The binder in this run covers a patch of a BLUF domain-containing protein from Siccirubricoccus made of a helix, the loop that follows it and the edge of a beta sheet. The patch offers exposed hydrophobic side chains, several charges and a stretch of backbone open to hydrogen bonding. The binder, a 79-residue miniprotein, meets it with its second and third helices.

Target sequence: MAQVSPLPGAGPGDARHHPAAGEGSDPAQPIHRLVYRSTSAILGTEEQVAAEVAAIVAAARRNNLATGLTGVLVYSGESFTQVLEGPLAALEATYDRISADLRHRQFDLLQFTRAPARSFGNWELAYLTQDALDAFWQDGAMPGGDPTDAANRVLERLTEILRPQPAATG

Starting binder: MIEYYKKKHKYLKDTGKWNVDDVRKIVEFLQDLWIKAVKAGADKDDVKELRDLTKDFKTLEQRRRFKYTLYGLTDEDLQ

Here is the predicted structure of the unmutated complex.
């Protein structure tokens, strides 16, 4: 039974009330976005790996709440893909920490740019599992080999995945 | 080997005369060694030293890649 791959950022009771005061108040504080992909290097048994990923998600949510970041983390069992959005200083500090972390390798920064608005501002961190991007990565190498194109495809796919679904009773 | 790479890291950091792809190769090599050392149960002090050295090179590489991506710079612009 198994809600083995929950979407904690999308679940009931999640803090969708992101205190996104920056969005609602000051256009002079621009939003930036980063997108990266990396290969997981978490060591240990399956249970140890799962606990470590859960700890990563929890720490990222605390940091994002404290600093005004929002975004998405996808973990496939083999790779991480992450989108983060928010104030530049918070993104720089977070980038310094995550890019040097040895729980992943082959870190590829696909995009780091000013963004006109948040794409994932409803989530301190939406957490998605392998099934979320399986078809995307199984389509093979990124078309054109351009990191910007890859980042845009990631953003499009995650937006589709996280789009609100019609109610079942509809 | 660790002393060689400690000196190399200091030289690269002090001079700035390097490119991200060359440092990435060093990072990949060191992280692979660190992973193998952890799996083999190698001496704890050696594992920690290798871990710290790997993180030092990874930080060096990734800070320059950050500047490339955010500011549109190249290795030549930073050297």
């Amino acid at each position: 039974m198994a809600q083995v791959s929950p979407l904690p950022g999308a679940g009931p009771g999640d803090a969708r009330h992101h205190p996104a005061a920056g969005e609602g108040s000051d256009p002079a504080q621009p939003i930036h976005r980063l997108v990266y992909r990396s290969t997981s290097a978490i060591l240990g048994t399956e249970e140890q790996v799962a606990a470590e990923v859960a700890a990563i998600v929890a720490a990222a949510r605390r940091n994002n709440l404290a600093t005004g970041l929002t975004g998405v983390l996808v973990y496939s069992g083999e790779s991480f893909t992450q989108v983060l959005e928010g104030p530049l200083a918070a993104l720089e500090a977070t980038y310094d920490r995550i890019s040097a972390d040895l729980r992943h390798r082959q870190f590829d920064l696909l995009q780091f740019t000013r963004a006109p608005a948040r794409s994932f501002g409803n989530w301190e961190l939406a957490y998605l599992t392998q099934d979320a991007l399986d078809a995307f990565w199984q389509d093979g190498a990124m078309p054109g080999g351009d990191p910007t194109d890859a980042a845009n495809r990631v953003l499009e796919r995650l937006t589709e995945i996280l789009r609100p679904q019609p109610a079942a009773t509809g | 080997m660790i002393e060689y790479y400690k000196k190399k890291h200091k030289y690269l950091k002090d001079t700035g005369k390097w490119n991200v792809d060359d440092v990435r190769k060093i990072v990949e090599f060191l992280q692979d060694l660190w992973i193998k050392a952890v799996k083999a149960g190698a001496d704890k002090d050696d594992v920690k030293e290798l871990r710290d050295l790997t993180k030092d090179f990874k930080t060096l590489e990734q800070r320059r890649r950050f500047k490339y991506t955010l500011y549109g710079l190249t290795d030549e612009d930073l050297q």

All structures and binding effects here come from computation, not measurement. Each step makes one mutation in the parent, the best design up to that point.

## Step 1: R24I

Arg24, on the binder's second helix, hydrogen-bonds to the backbone of the target's Phe107 and forms a salt bridge with its Asp108. With R24I, affinity for the target will probably fall sharply. Isoleucine finds no lasting contact, likely because it has neither arginine's reach nor its polar tip. The parent stays.

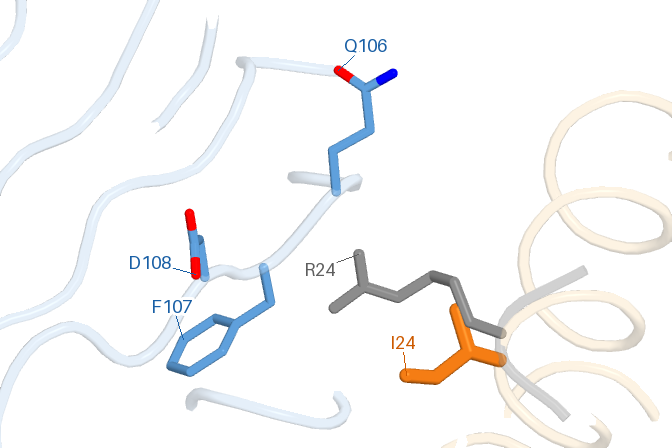
R24I near Gln106, Phe107 and Asp108, with the old side chain in gray, the new one in orange and target residues in blue. Throughout, dashed lines are the polar contacts of just the one model drawn; the text counts only contacts that most of the models share.

## Step 2: R65Y

The binder's Arg65, on the third helix, only grazes the target's Tyr95 and Leu109. For R65Y, predicted binding goes down steeply. Tyrosine rests against Leu109 and hydrogen-bonds to its backbone, but the binder's Arg24 loses its hold on Phe107 and Asp108, and its Gln62 loses a bond to Phe107. The local gain seems to cost more elsewhere, and the mutation is dropped.

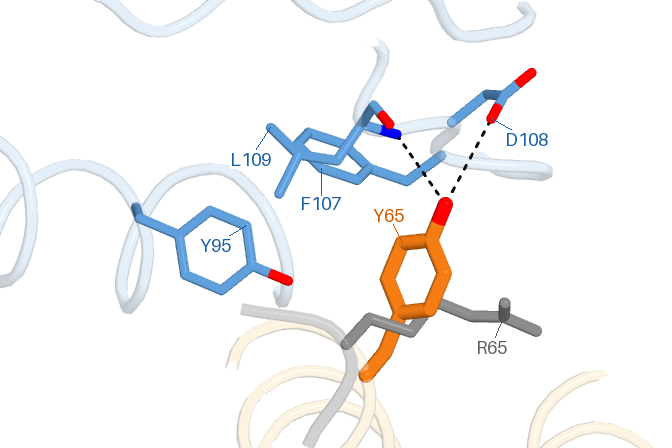
R65Y with the target's Tyr95, Phe107, Asp108 and Leu109.

## Step 3: R51M

Arg51, on the binder's third helix, lies against the target's Leu102. The modelled grip of the R51M variant neither tightens nor loosens. Methionine makes the same contact, which suggests that a long carbon chain serves here with or without a charge. The parent is unchanged.

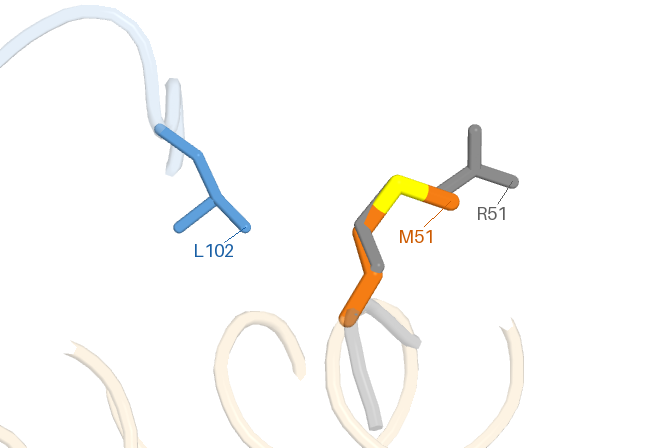
R51M beside the target's Leu102.

## Step 4: Q62N

Gln62, on the binder's third helix, touches the target's Tyr95, Ser99 and Phe107, hydrogen-bonding to Tyr95 and the Phe107 backbone. In this binder, Q62N is predicted to boost binding. Asparagine gives up Phe107 and the side-chain bond to Tyr95, but keeps its main-chain bond to Tyr95 and gains one to the backbone of Ser99. The shorter amide may simply fit this spot better. This variant becomes the parent.

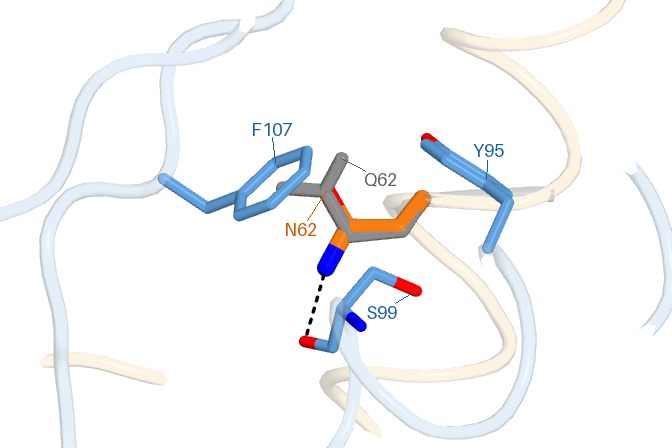
Q62N with the target's Tyr95, Ser99 and Phe107.

## Step 5: Q31G

From the binder's second helix, Gln31 hydrogen-bonds to the target's loop at the backbone of Leu102 and His104. In the event of Q31G, affinity will probably drop a long way. Glycine has no side chain to make those bonds, and its flexibility may also weaken the helix. Gln31 stays.

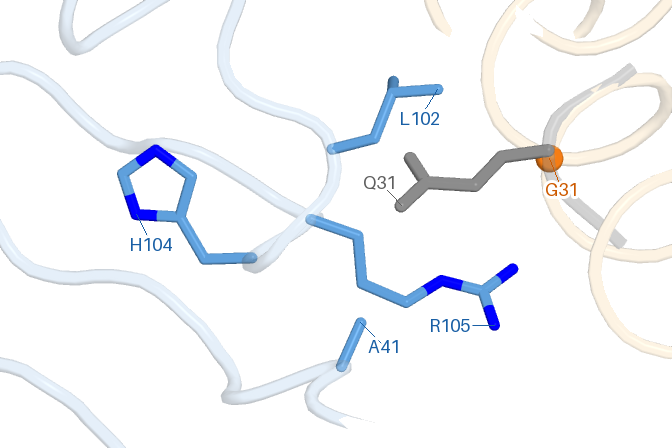
Q31G near the target's Ala41, Leu102, His104 and Arg105.

## Step 6: K58F

The binder's Lys58 reaches the same loop from the third helix, lying along Ala100 and Leu102 and hydrogen-bonding to the backbone of Asp101 and His104. With K58F, computed binding goes far down. The ring touches Ser99, Ala100, Leu102, His104 and Phe107 but makes no hydrogen bonds. It probably covers backbone carbonyls while depriving them of their partner, the lysine amine. The mutation is discarded.

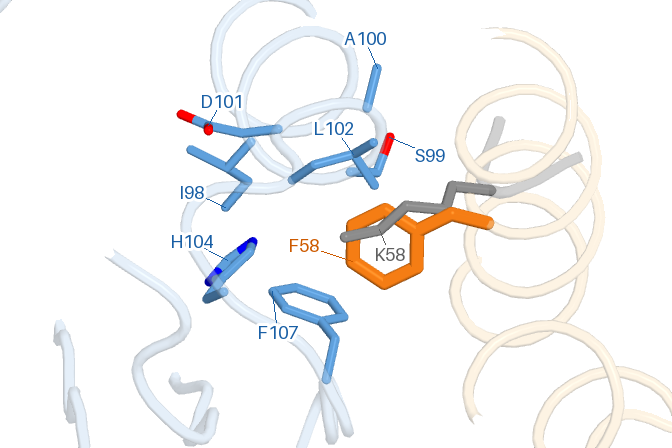
K58F against the target's Ile98 to Leu102, His104 and Phe107.

## Step 7: T69A

Thr69, late in the binder's third helix, contacts Leu109, Gln111 and Phe112 on the target's sheet. The predicted grip of the T69A variant tightens. Alanine retains only Leu109, so the contacts alone do not explain the gain. It may help that alanine favors a helix more than branched threonine does. T69A joins Q62N in the parent.

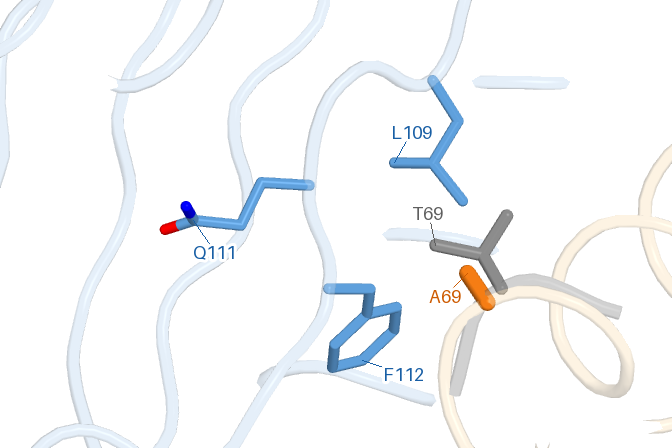
T69A facing the target's Leu109, Gln111 and Phe112.

## Step 8: N62T

The binder's Asn62 sits against the target's Tyr95 and Ser99, bonding to the latter's backbone. In the model, N62T reduces binding. Threonine touches the same residues, but its hydrogen bond goes to the Ser99 side chain, and the binder's Lys58 slips off Leu102. The backbone bond may be the more valuable one, and Asn62 is kept.

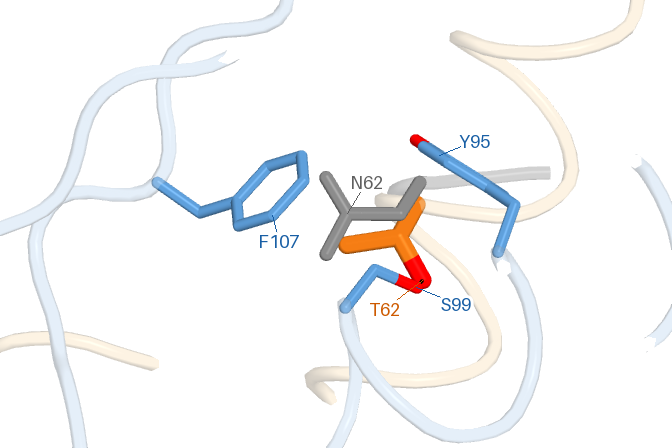
N62T with the target's Tyr95, Ser99 and Phe107.

## Step 9: R63I

Next along the binder's helix, Arg63 forms a salt bridge with the target's Asp96. Given R63I, affinity will probably decrease. Isoleucine merely brushes Asp96, and the loss of the charge pair is the likely cost. The parent keeps its arginine.

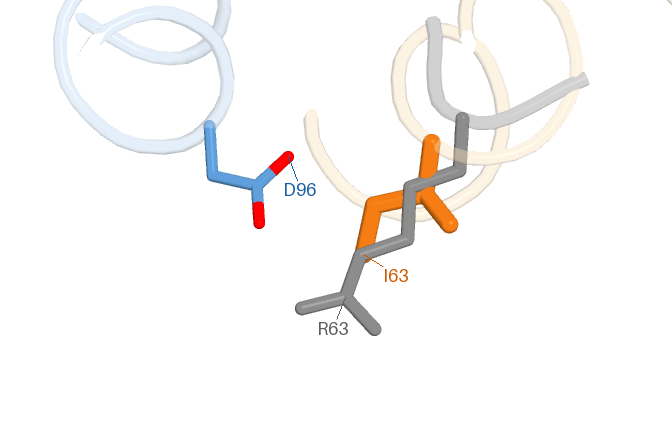
R63I opposite the target's Asp96.

## Step 10: R24M

The binder's Arg24 still engages the target's Phe107 backbone and Asp108. For R24M, expected binding goes down. Methionine is long and flexible, yet like isoleucine it settles on no target residue. Length without a polar tip appears insufficient, so Arg24 remains.

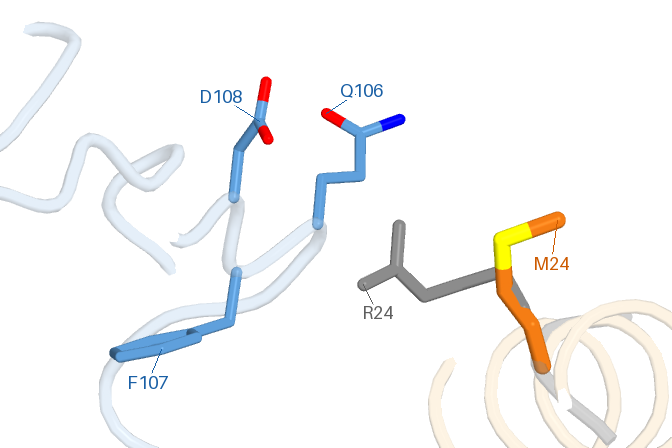
R24M near the target's Gln106, Phe107 and Asp108.

## Step 11: Q31N

In the current parent, the binder's Gln31 bonds to the backbone of Leu102 and His104 and leans on the target's Arg105. The computed grip of the Q31N variant loosens greatly. Asparagine still touches Arg105, but the backbone bonds vanish, as does the contact between the binder's Val38 and the target's Leu43. The same amide, one carbon shorter, apparently cannot reach the loop backbone. The parent stands.

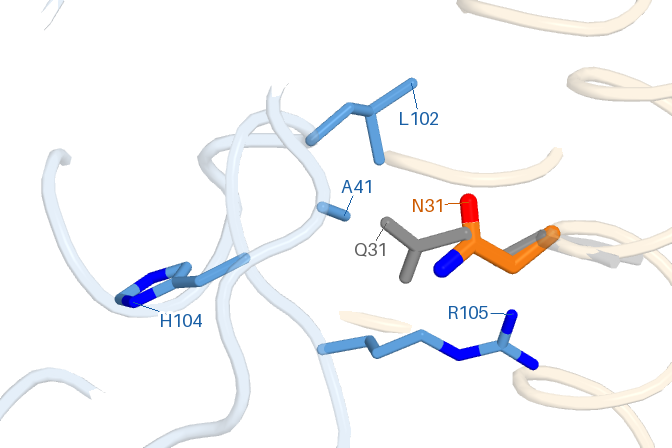
Q31N near the target's Ala41, Leu102, His104 and Arg105.

## Step 12: K58F

K58F comes up again, now in a parent carrying T69A, where the binder's Lys58 still touches Ala100 and Leu102 and bonds to the backbone of Asp101 and His104. In this binder, the mutation is predicted to reduce binding severely. The ring makes the same contacts as in step 6, reinforcing the inference that extra packing cannot replace these hydrogen bonds. Lys58 is retained.

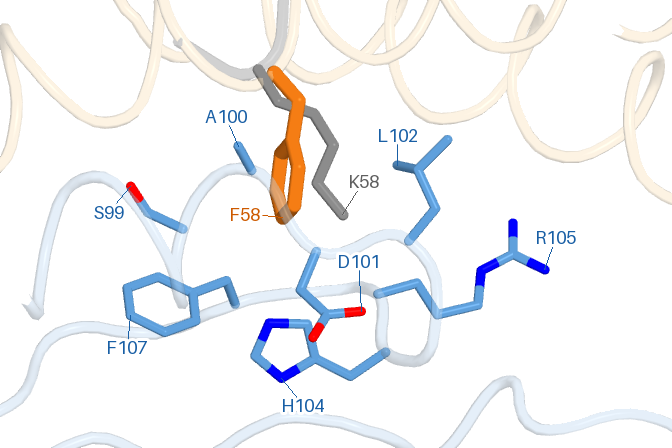
K58F against the target's Ser99 to Leu102, His104, Arg105 and Phe107.

## Step 13: N62D

N62D puts a negative charge where the binder's Asn62 meets the target's Tyr95 and the Ser99 backbone. With this change, affinity will probably decrease sharply. Like threonine, aspartate bonds to the Ser99 side chain instead, although the binder's Lys58 picks up a bond to that backbone. Aspartate has no side-chain NH to offer a carbonyl, and its charge may be unwelcome near the target's Asp96. Asn62 stays.

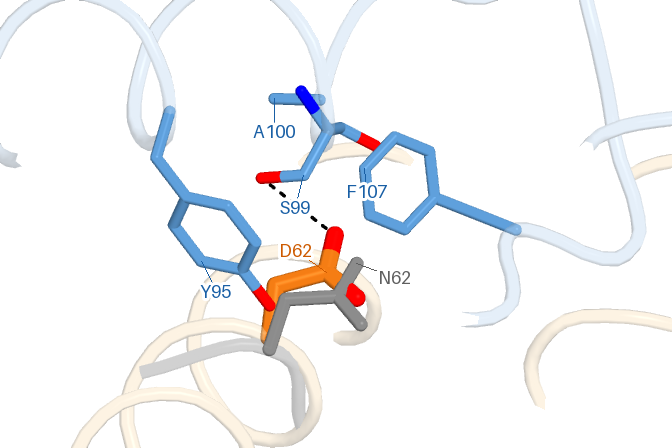
N62D with the target's Tyr95, Ser99, Ala100 and Phe107.

## Step 14: F66M

Phe66, on the binder's third helix, nestles against the target's Glu92, Tyr95 and Phe112. With F66M, predicted binding goes up. Methionine keeps these partners and the binder's Ala69 now reaches Phe112, though Arg24 loses its salt bridge with Asp108. A flexible side chain may let the helix settle more comfortably than a rigid ring does. F66M is carried forward.

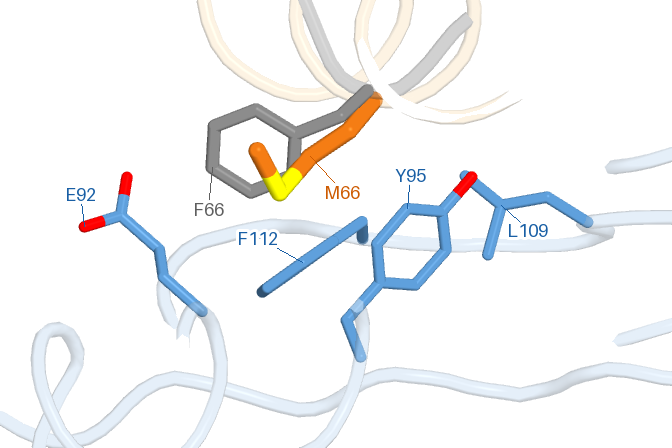
F66M among the target's Glu92, Tyr95, Leu109 and Phe112.

## Step 15: W34Y

Trp34, on the binder's second helix, covers part of the target's Leu102. The modelled grip of the W34Y variant is about the same as the parent's. Tyrosine also rests on Leu102, so either aromatic seems adequate. The mutation is not adopted.

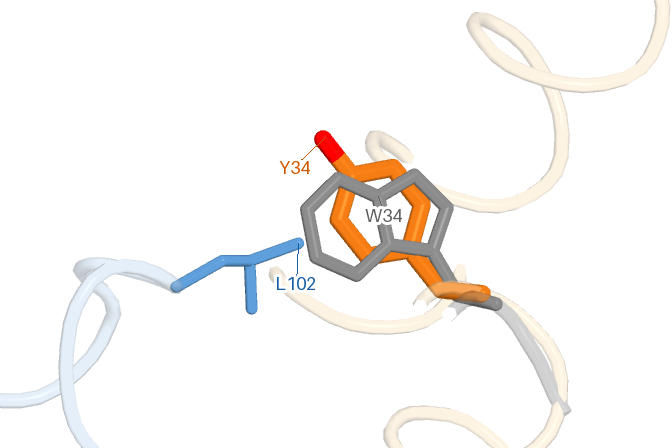
W34Y beside the target's Leu102.

## Step 16: I35S

The neighboring binder residue, Ile35, makes only glancing contact with the target's Leu43 and Arg105. In this binder, I35S is expected to leave binding essentially unaltered. Serine just skims Leu43, while the binder's Gln31 gains contact with Leu102 and its Lys55 with Ala100. Position 35 probably contributes little directly, and the parent is kept.

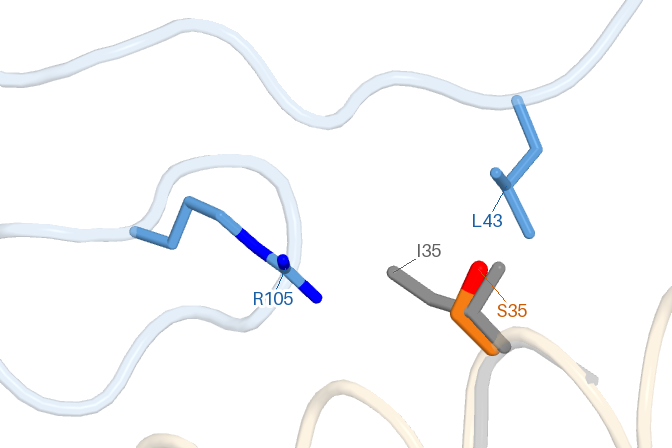
I35S near the target's Leu43 and Arg105.

## What this target wants

The best design comes from step 14 and carries Q62N, F66M and T69A. It is predicted to bind far better than the starting binder, with a confidently modelled interface.

Final binder: MIEYYKKKHKYLKDTGKWNVDDVRKIVEFLQDLWIKAVKAGADKDDVKELRDLTKDFKTLENRRRMKYALYGLTDEDLQ

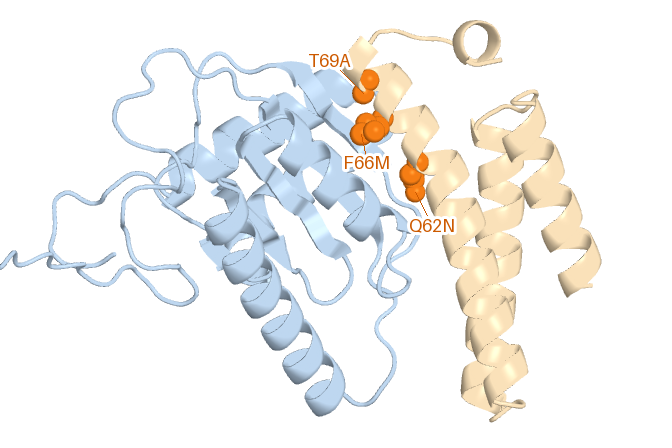
The whole final complex, with the target in pale blue, the binder in pale orange and side chains that differ from the start as orange spheres.

Above all, the predictions favor polar side chains of the right length to reach the target's exposed backbone: the binder's Gln31 for Leu102 and His104, Lys58 for Asp101 and His104, Asn62 for Ser99, and Arg24 for Phe107. They also favor Arg63 opposite the target's Asp96.

Nonpolar contacts look more adaptable. Around the target's Leu102, the binder accepts tryptophan or tyrosine at 34 and arginine or methionine at 51, while peripheral position 35 tolerates serine. Near the target's Phe112, the models prefer flexible methionine at 66 and small alanine at 69.

The predictions argue against hydrophobic replacements at binder positions 24, 58 and 63, a shorter residue at 31, threonine or especially aspartate at 62, and tyrosine at 65. On this surface, added contact is a poor trade when it costs hydrogen bonds to the target's backbone.